The starting design was a 93-residue minibinder set against pyrrolidone-carboxylate peptidase from Eubacterium. Its first and third helices lay on the target's surface, with loops adding further contacts. All structures and outcomes here were computed rather than measured, and each reported effect reflects a prediction about the interface.

Target sequence: MKTLYVGFKGIHNSSNKLVRNLQGEKYFLTNSFEGLKRDIENLVGEYEQVYMFGLDKALKDSVRIEKCAEKDGERIYTQMQLSGIEECLKNNAIPYSVSHNSTHYLCNEAYFYMLKKMNGHVVFVHIPSTKNLTEEMLQKLVLVFEQKG

Starting binder sequence: MPPPPDQMTLEQISAEFERALELYARVRRRAGPGGAGAPLLSDSAEAREYRRLLRRQVRAQAAAQEDDGLTDAEFEADLDRYFEDSYRRRTGQ

Folding the sequences together gives this model.
Amino acid sequence: MKTLYVGFKGIHNSSNKLVRNLQGEKYFLTNSFEGLKRDIENLVGEYEQVYMFGLDKALKDSVRIEKCAEKDGERIYTQMQLSGIEECLKNNAIPYSVSHNSTHYLCNEAYFYMLKKMNGHVVFVHIPSTKNLTEEMLQKLVLVFEQKG
Amino acid sequence: MPPPPDQMTLEQISAEFERALELYARVRRRAGPGGAGAPLLSDSAEAREYRRLLRRQVRAQAAAQEDDGLTDAEFEADLDRYFEDSYRRRTGQ
């Protein structure tokens, strides 16, 4: 299974930190609408699945799995099966939720473009900010997403 | 009373983003074809409110991304371009 791990640029960004700790192919998006669109358009390679990560500072000790992105009235759902990811999170004692609404802004735009590019073989996971992402939680997330990667 | 930009949740950022987009479109529509830039330069109350919300968005998004990668000016230009592109798509211009 060929997996790509995607985070955002900036060494202080928690998505960047998590992705740097994962073993596998990595890609980091620019933190602007134009820049991330260009980065996704310029991405080359064939991947069977993509895990994208973004930070949400409202999260303290949990993650949120995003089922869809929406742009200009078009909603695209992940075609990846979430039950395996959910089971791995439970087995590693990571609290989580699944969002049935689109996220927004940069993260939503990135997810939308990637879902279109990868024919839905993408899942986006929101994680806590660097302030709240403990080393213990980081290592558990690495175990989860390398098991599914 | 709106929260400080650096303490906004993604949902609060979203709500203000949509308001800024709406204001952009109203000012831009009054300027007509070739009116790109009018929301940043116009002296109307709506344009001033747009610019106030735009500055809040820049600070909120920089804080949400933990202040990596762009200057305030670069972020502002990126948002303004996004709103213009959205306007042109929706109006067929």

On the binder's first helix, Leu10 rested on target Asp56, while Ile13, Ser14 and Phe17 covered a patch of rings formed by target Phe33, His104 and Tyr105. On the third helix, Asp78 hydrogen-bonded to the backbone of target Phe33 and Glu34, and Tyr82 to target Lys71 and Glu109. Binder arginines made salt bridges with target Glu34 and Asp72. This design was the current lead going into the trials.

The first trial assessed Phe75 to Leu with Arg89 to Tyr; the binder was predicted to underperform the current lead. Phe75 had only grazed target Asn31, while Arg89 had paired with target Asp72, despite the like charge of target Lys71 nearby. Tyrosine cannot form that salt bridge, which may have mattered, but the variant had no reliable placement to inspect.

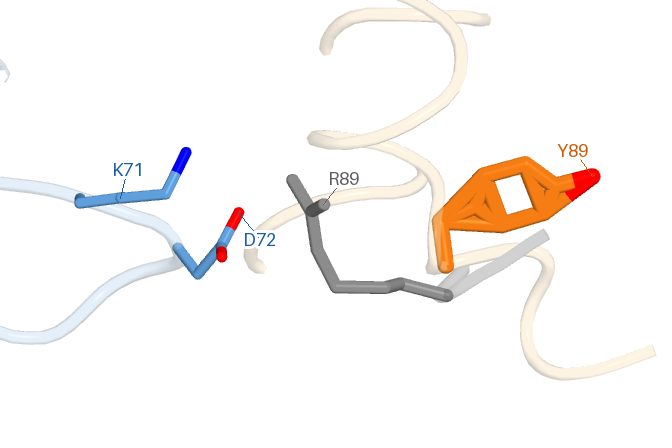
Arg89 to Tyr, with the old side chain in gray, the new one in orange, and target Lys71 and Asp72 in blue. Throughout, dashed lines are the polar contacts of just the one model drawn; the description keeps to bonds found in a majority of the models.

The variant with Gln61 to Arg and Asp68 to Thr showed greatly improved predicted binding. Position 61, on the second helix, went from no lasting contact to brushing target Tyr105. In the following loop, Thr68 settled against target Asn31, which aspartate had hardly reached, while binder Gln65 let go of it. A neutral, branched side chain may have suited that spot better, though neither edit was tested alone. Both were carried forward in the current lead.

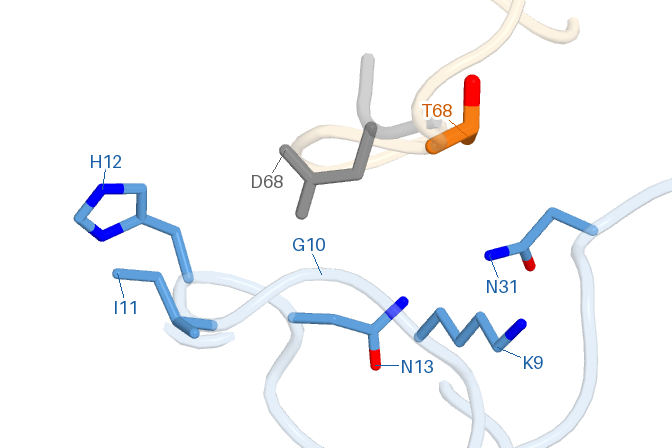
Asp68 to Thr beside target Asn31 and the target stretch from Lys9 to Asn13.

I'd call Met8 to Leu with Phe75 to Arg a heavy loser for predicted binding. Loop position 8 had no stable contact either way. On the third helix, Phe75 had come to lean on target Leu106, and arginine found no steady partner. Giving up that hydrophobic pairing was a plausible cost.

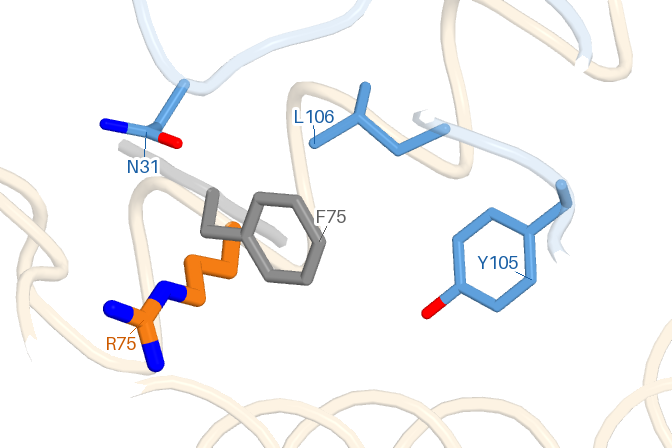
Phe75 to Arg with target Asn31, Tyr105 and Leu106.

Computationally, the binder carrying Leu21 to Ala and Phe75 to Arg bound very unfavorably compared with the current lead. Leu21, on the first helix, had not engaged the target, and the variant could not be placed with confidence. A second large drop cast suspicion on replacing the ring next to target Leu106, although trimming Leu21 could also have disturbed the binder's own fold.

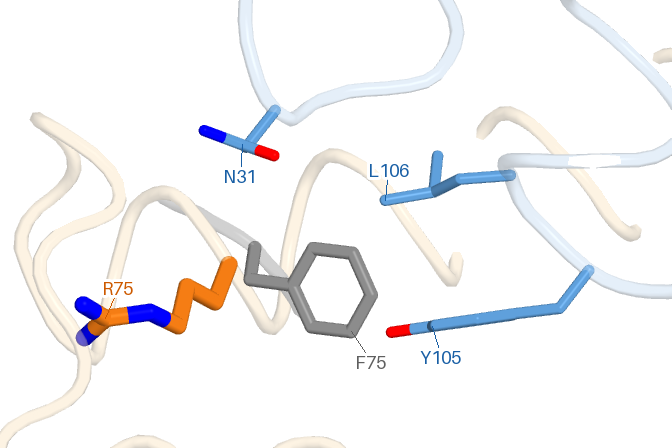
Phe75 to Arg in this variant, shown with target Asn31, Tyr105 and Leu106.

The next trial assessed Phe17 to Ile with Tyr82 to Glu; the binder was predicted to fall far short of the current lead. Phe17 had nestled against target Phe33, His104 and Tyr105. Tyr82 had shared target Phe33 while hydrogen-bonding to target Lys71 and Glu109. No convincing arrangement emerged, perhaps because the edits removed two rings from an aromatic patch and offered an acid to the target's acidic Glu109.

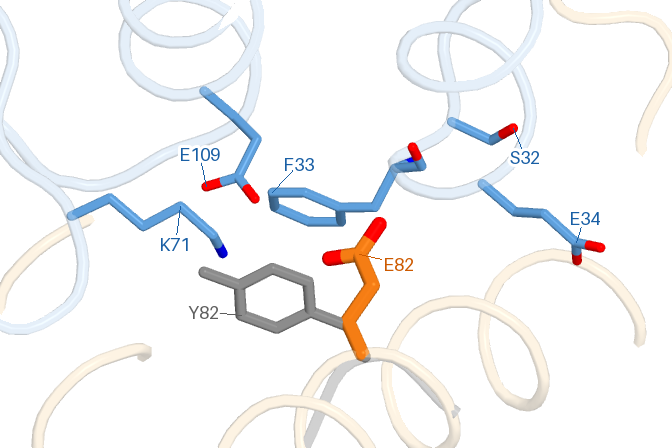
Tyr82 to Glu, with the variant laid onto the earlier pose, near target Phe33, Lys71 and Glu109.

The variant with Glu18 to Asp and Asp78 to Tyr showed sharply reduced predicted binding. Glu18, on the first helix, had hydrogen-bonded to target His104, and Asp78 to the backbone of target Phe33 and Glu34. The new contacts were uncertain, but aspartate has less reach than glutamate, and a bulky tyrosine would struggle to copy a small carboxylate's backbone bonds.

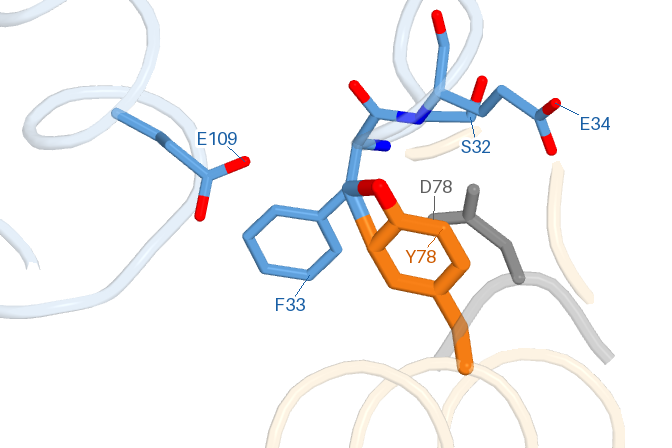
Asp78 to Tyr with target Ser32, Phe33, Glu34 and Glu109.

I'd call Gln7 to Glu with Gln57 to Phe a big winner for predicted binding. Loop position 7, previously unengaged, now skimmed target Lys57, a suitable neighbor for an acid. On the second helix, Phe57 touched target Tyr105 as lightly as glutamine had. Elsewhere, backbone hydrogen bonds appeared between binder Leu10 and target Asp56, and between binder Asp67 and target Lys9, suggesting better seating overall. Both edits joined the current lead.

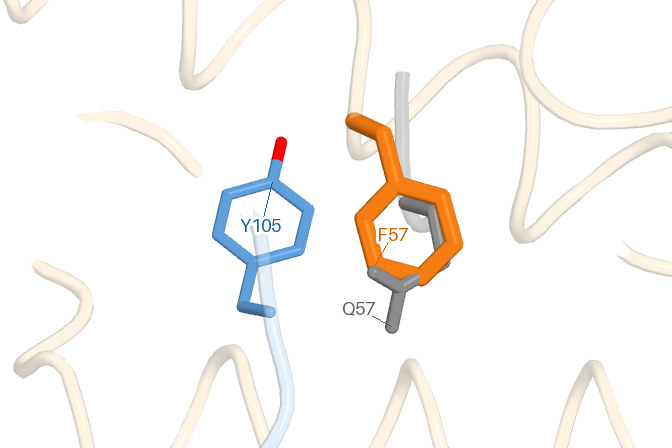
Gln57 to Phe beside target Tyr105.

Computationally, the binder carrying Glu7 to Trp and Phe57 to Tyr bound far less favorably than the current lead. Trp7 lost the light touch on target Lys57, while Tyr57 pressed more closely on target Tyr105. The binder shifted, its Thr9 leaving target Ala58 and its Leu10 losing both target Thr103 and the hydrogen bond to target Asp56. One closer contact apparently could not repay those losses.

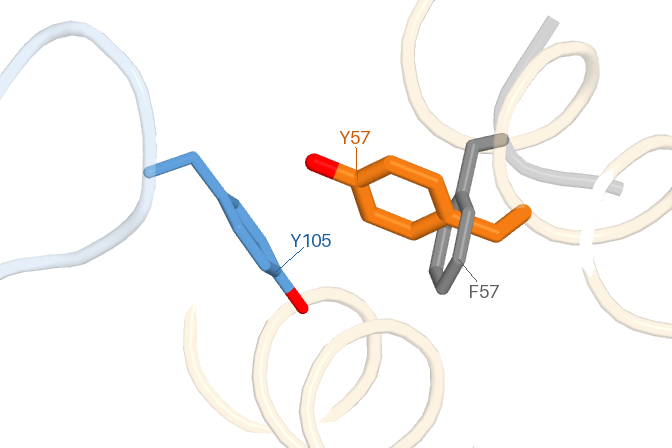
Phe57 to Tyr beside target Tyr105, with the old binder laid onto the new pose.

Another trial assessed Thr9 to Glu with Gln12 to Phe; the binder was predicted to underperform the current lead by a wide margin. Phe12 gave the first helix a new hydrophobic contact with target Leu106, but Glu9 abandoned threonine's place against target Ala58. The binder moved, and its Leu10 lost the bond to target Asp56 and its packing against target Thr103 and His126. Unseating the start of the helix probably outweighed the gain.

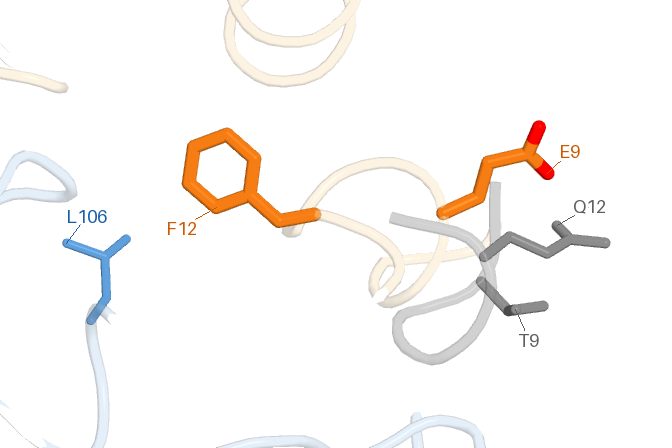
Thr9 to Glu and Gln12 to Phe with target Leu106, the old binder laid onto the new pose.

The variant with Gln65 to Phe and Asp72 to Pro showed reduced predicted binding. The binder's loop residue Gln65 had lain against target His12, whereas Phe65 only grazed target Asn13. Binder position 72 had no steady contact either way, though proline could have altered the third helix. Binder Arg61 gained a hold on target Asn31, but binder Asp67 lost its backbone bond to target Lys9, leaving no single clear cause.

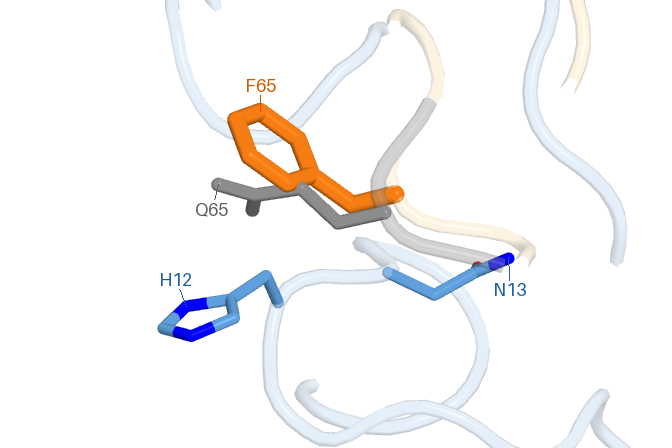
Gln65 to Phe with target His12 and Asn13.

I'd call Phe17 to Val with Asp67 to Tyr a major loser for predicted binding. Phe17 had spanned the target's aromatic patch, and Asp67 had tied the binder's loop to the backbone of target Lys9 and Asn31. The variant found no dependable position. Valine may have been too small to replace the ring, or tyrosine too large for the loop.

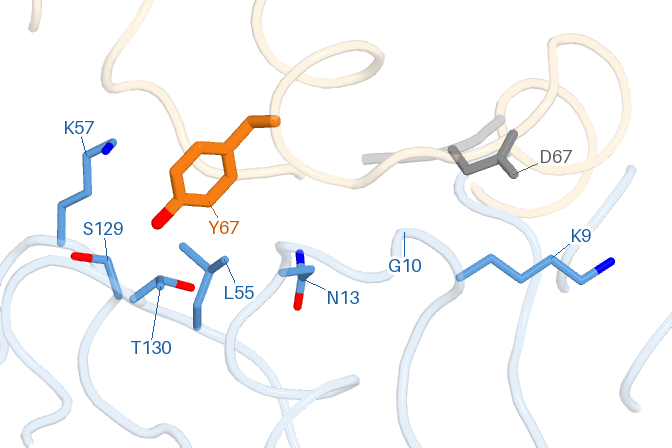
Asp67 to Tyr, with the variant laid onto the earlier pose, near target Lys9, Gly10, Asn13 and Lys57.

Computationally, the binder carrying Asp78 to Lys and Arg89 to Leu bound much less favorably than the current lead. On paper, the edits relieved like-charge pairings with target Glu34 and Lys71. Yet lysine cannot accept hydrogen bonds from the target backbone as aspartate can, and leucine cannot form a salt bridge with target Asp72. With no trustworthy complex, those explanations remained inferences.

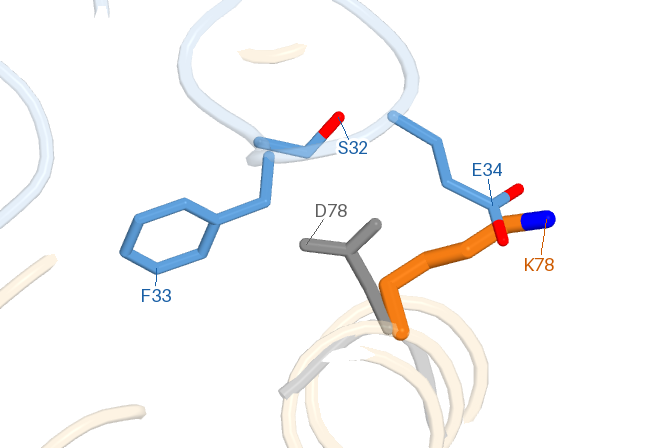
Asp78 to Lys, with the variant laid onto the earlier pose, near target Ser32, Phe33 and Glu34.

The following trial assessed Met8 to Asp with Gln65 to Phe; the binder was predicted to trail far behind the current lead. Position 8 still only brushed target Lys57, while position 65 traded target His12 for Asn31. Binder Glu66 made the opposite trade, and binder Asp67 came away from target Lys9. Phenylalanine had now twice accompanied rearranged loop contacts and a drop, hinting at a poor fit.

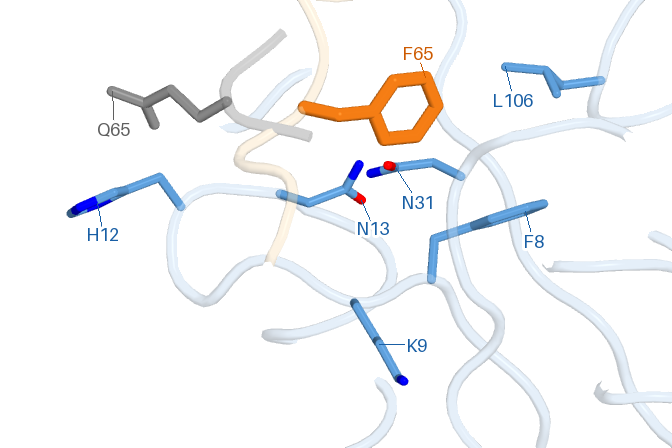
Gln65 to Phe with target Lys9, His12, Asn13 and Asn31.

The variant with Met8 to Tyr and Thr9 to Arg showed greatly reduced predicted binding. Tyr8 kept the faint contact with target Lys57, but Arg9 left target Ala58, and the backbone bonds to target Asp56 and Lys9 disappeared. Long side chains of either charge had now lost the alanine contact, suggesting that threonine's compact shape mattered.

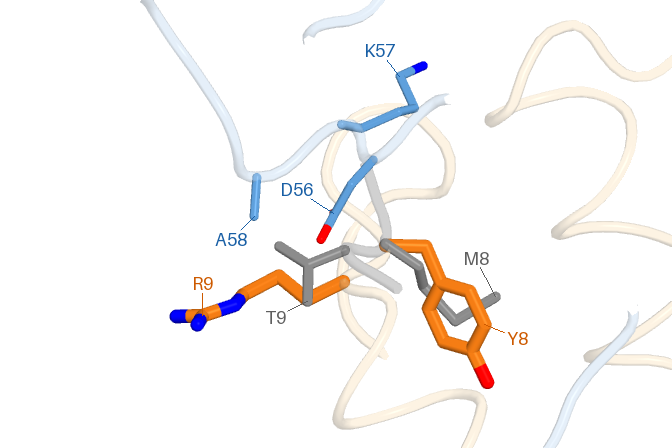
Thr9 to Arg and Met8 to Tyr with target Asp56, Lys57 and Ala58.

I'd call Met8 to Gly with Leu10 to Glu a loser for predicted binding. Gly8 stayed in slight contact with target Lys57. Glu10 kept most of leucine's contacts and added a hydrogen bond to target Thr103, but lost target Tyr105. Binder Glu7 also gained a salt bridge with target Lys57. The price of putting a charge in a closely packed spot may have exceeded those gains, or glycine may have loosened the loop.

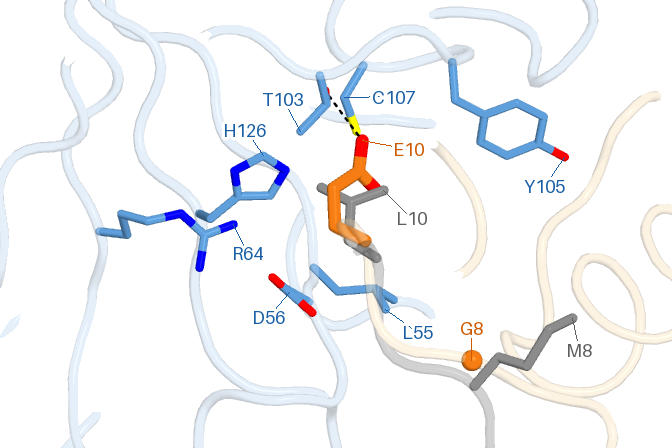
Leu10 to Glu and Met8 to Gly with target Asp56, Thr103, Tyr105 and His126.

Computationally, the binder carrying Gln65 to Glu and Asp67 to Glu bound comparably to the current lead, which stayed in place. Glu65 still rested on target His12, and Glu67 kept the backbone bonds to target Asn31 while lying against target Lys9 and Gly10. The backbone bond to target Lys9 was gone, so it seemed dispensable when these neighboring contacts survived.

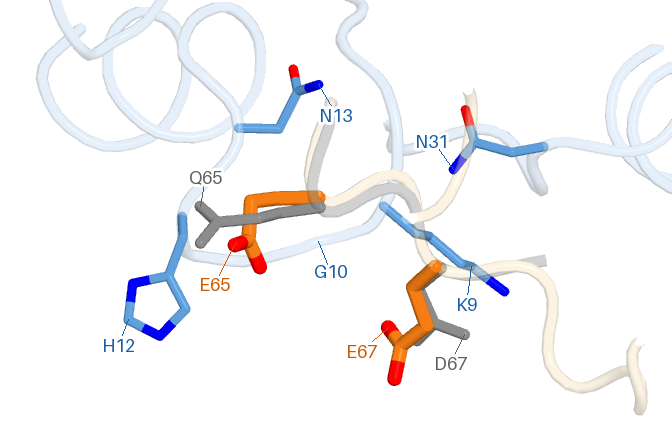
Asp67 to Glu and Gln65 to Glu with target Lys9, Gly10, His12 and Asn31.

A further trial assessed Ser14 to His with Phe57 to Ile; the binder was predicted to do much worse than the current lead. Ser14 had touched target Thr103 and bonded to the backbone of target His104. His14 moved those contacts one residue along, to His104 and Tyr105. Ile57 sat closer against target Tyr105, but binder Leu10 lost its bond to target Asp56. The larger histidine may have nudged the first helix out of place.

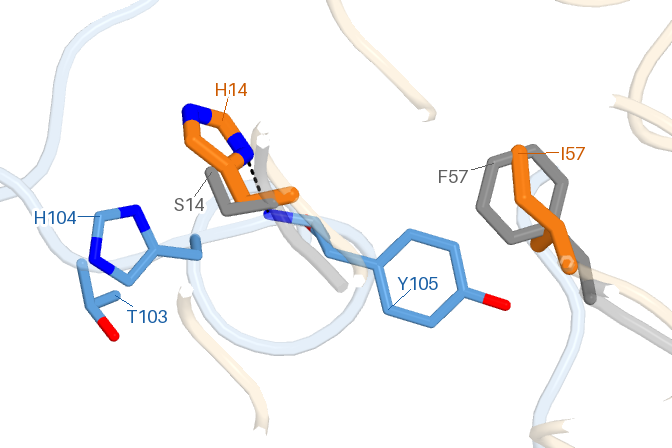
Ser14 to His and Phe57 to Ile with target Thr103, His104 and Tyr105.

The variant with Met8 to Phe and Ser14 to Tyr showed steeply reduced predicted binding. Met8 had hardly reached target Lys57, whereas Ser14 had fitted close to the target backbone. No reliable placement emerged, but crowding at position 14 would be consistent with both rings tried there.

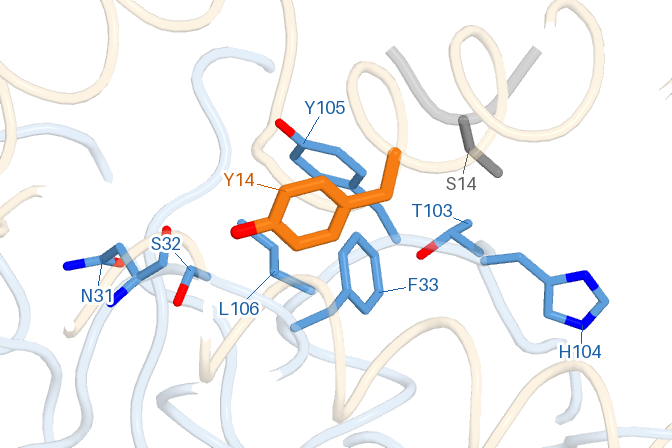
Ser14 to Tyr, with the variant laid onto the earlier pose, near target Phe33, Thr103, His104 and Tyr105.

The best design overall came from the seventh trial. It carried Gln7 to Glu, Gln57 to Phe, Gln61 to Arg and Asp68 to Thr, had a confidently modelled interface, and was predicted to bind far better than the start.

Final binder sequence: MPPPPDEMTLEQISAEFERALELYARVRRRAGPGGAGAPLLSDSAEAREYRRLLRRFVRARAAAQEDTGLTDAEFEADLDRYFEDSYRRRTGQ

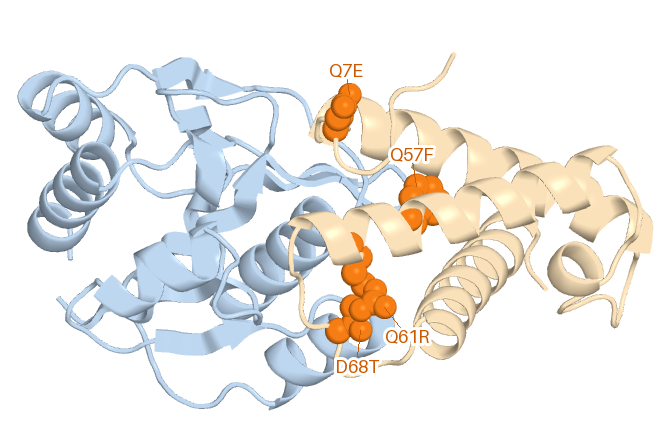
The whole final complex, with the target in pale blue, the binder in pale orange, and side chains that differ from the start as orange spheres.

Because the edits came in pairs, preferences at single positions remained inferences. Around the binder's first helix, the predictions favored a compact Thr9 against target Ala58, a hydrophobic Leu10 with its backbone bonded to target Asp56, a small Ser14, an aromatic Phe17 among the target's rings, and a Glu18 long enough to reach target His104. On the third helix, they favored a hydrophobic Phe75, a small acidic Asp78 against the target backbone, a Tyr82 that both packed and hydrogen-bonded, and a positive Arg89 facing target Asp72.

Between those helices, the predictions favored Phe57 and Arg61, followed by a polar loop with Thr68 on target Asn31 and room for glutamate at binder positions 65 and 67. They disfavored rings at binder positions 14, 65 and 67, long charged side chains at 9 and 75, smaller replacements for Phe17, and new contacts gained at the expense of the first helix's seat on the target.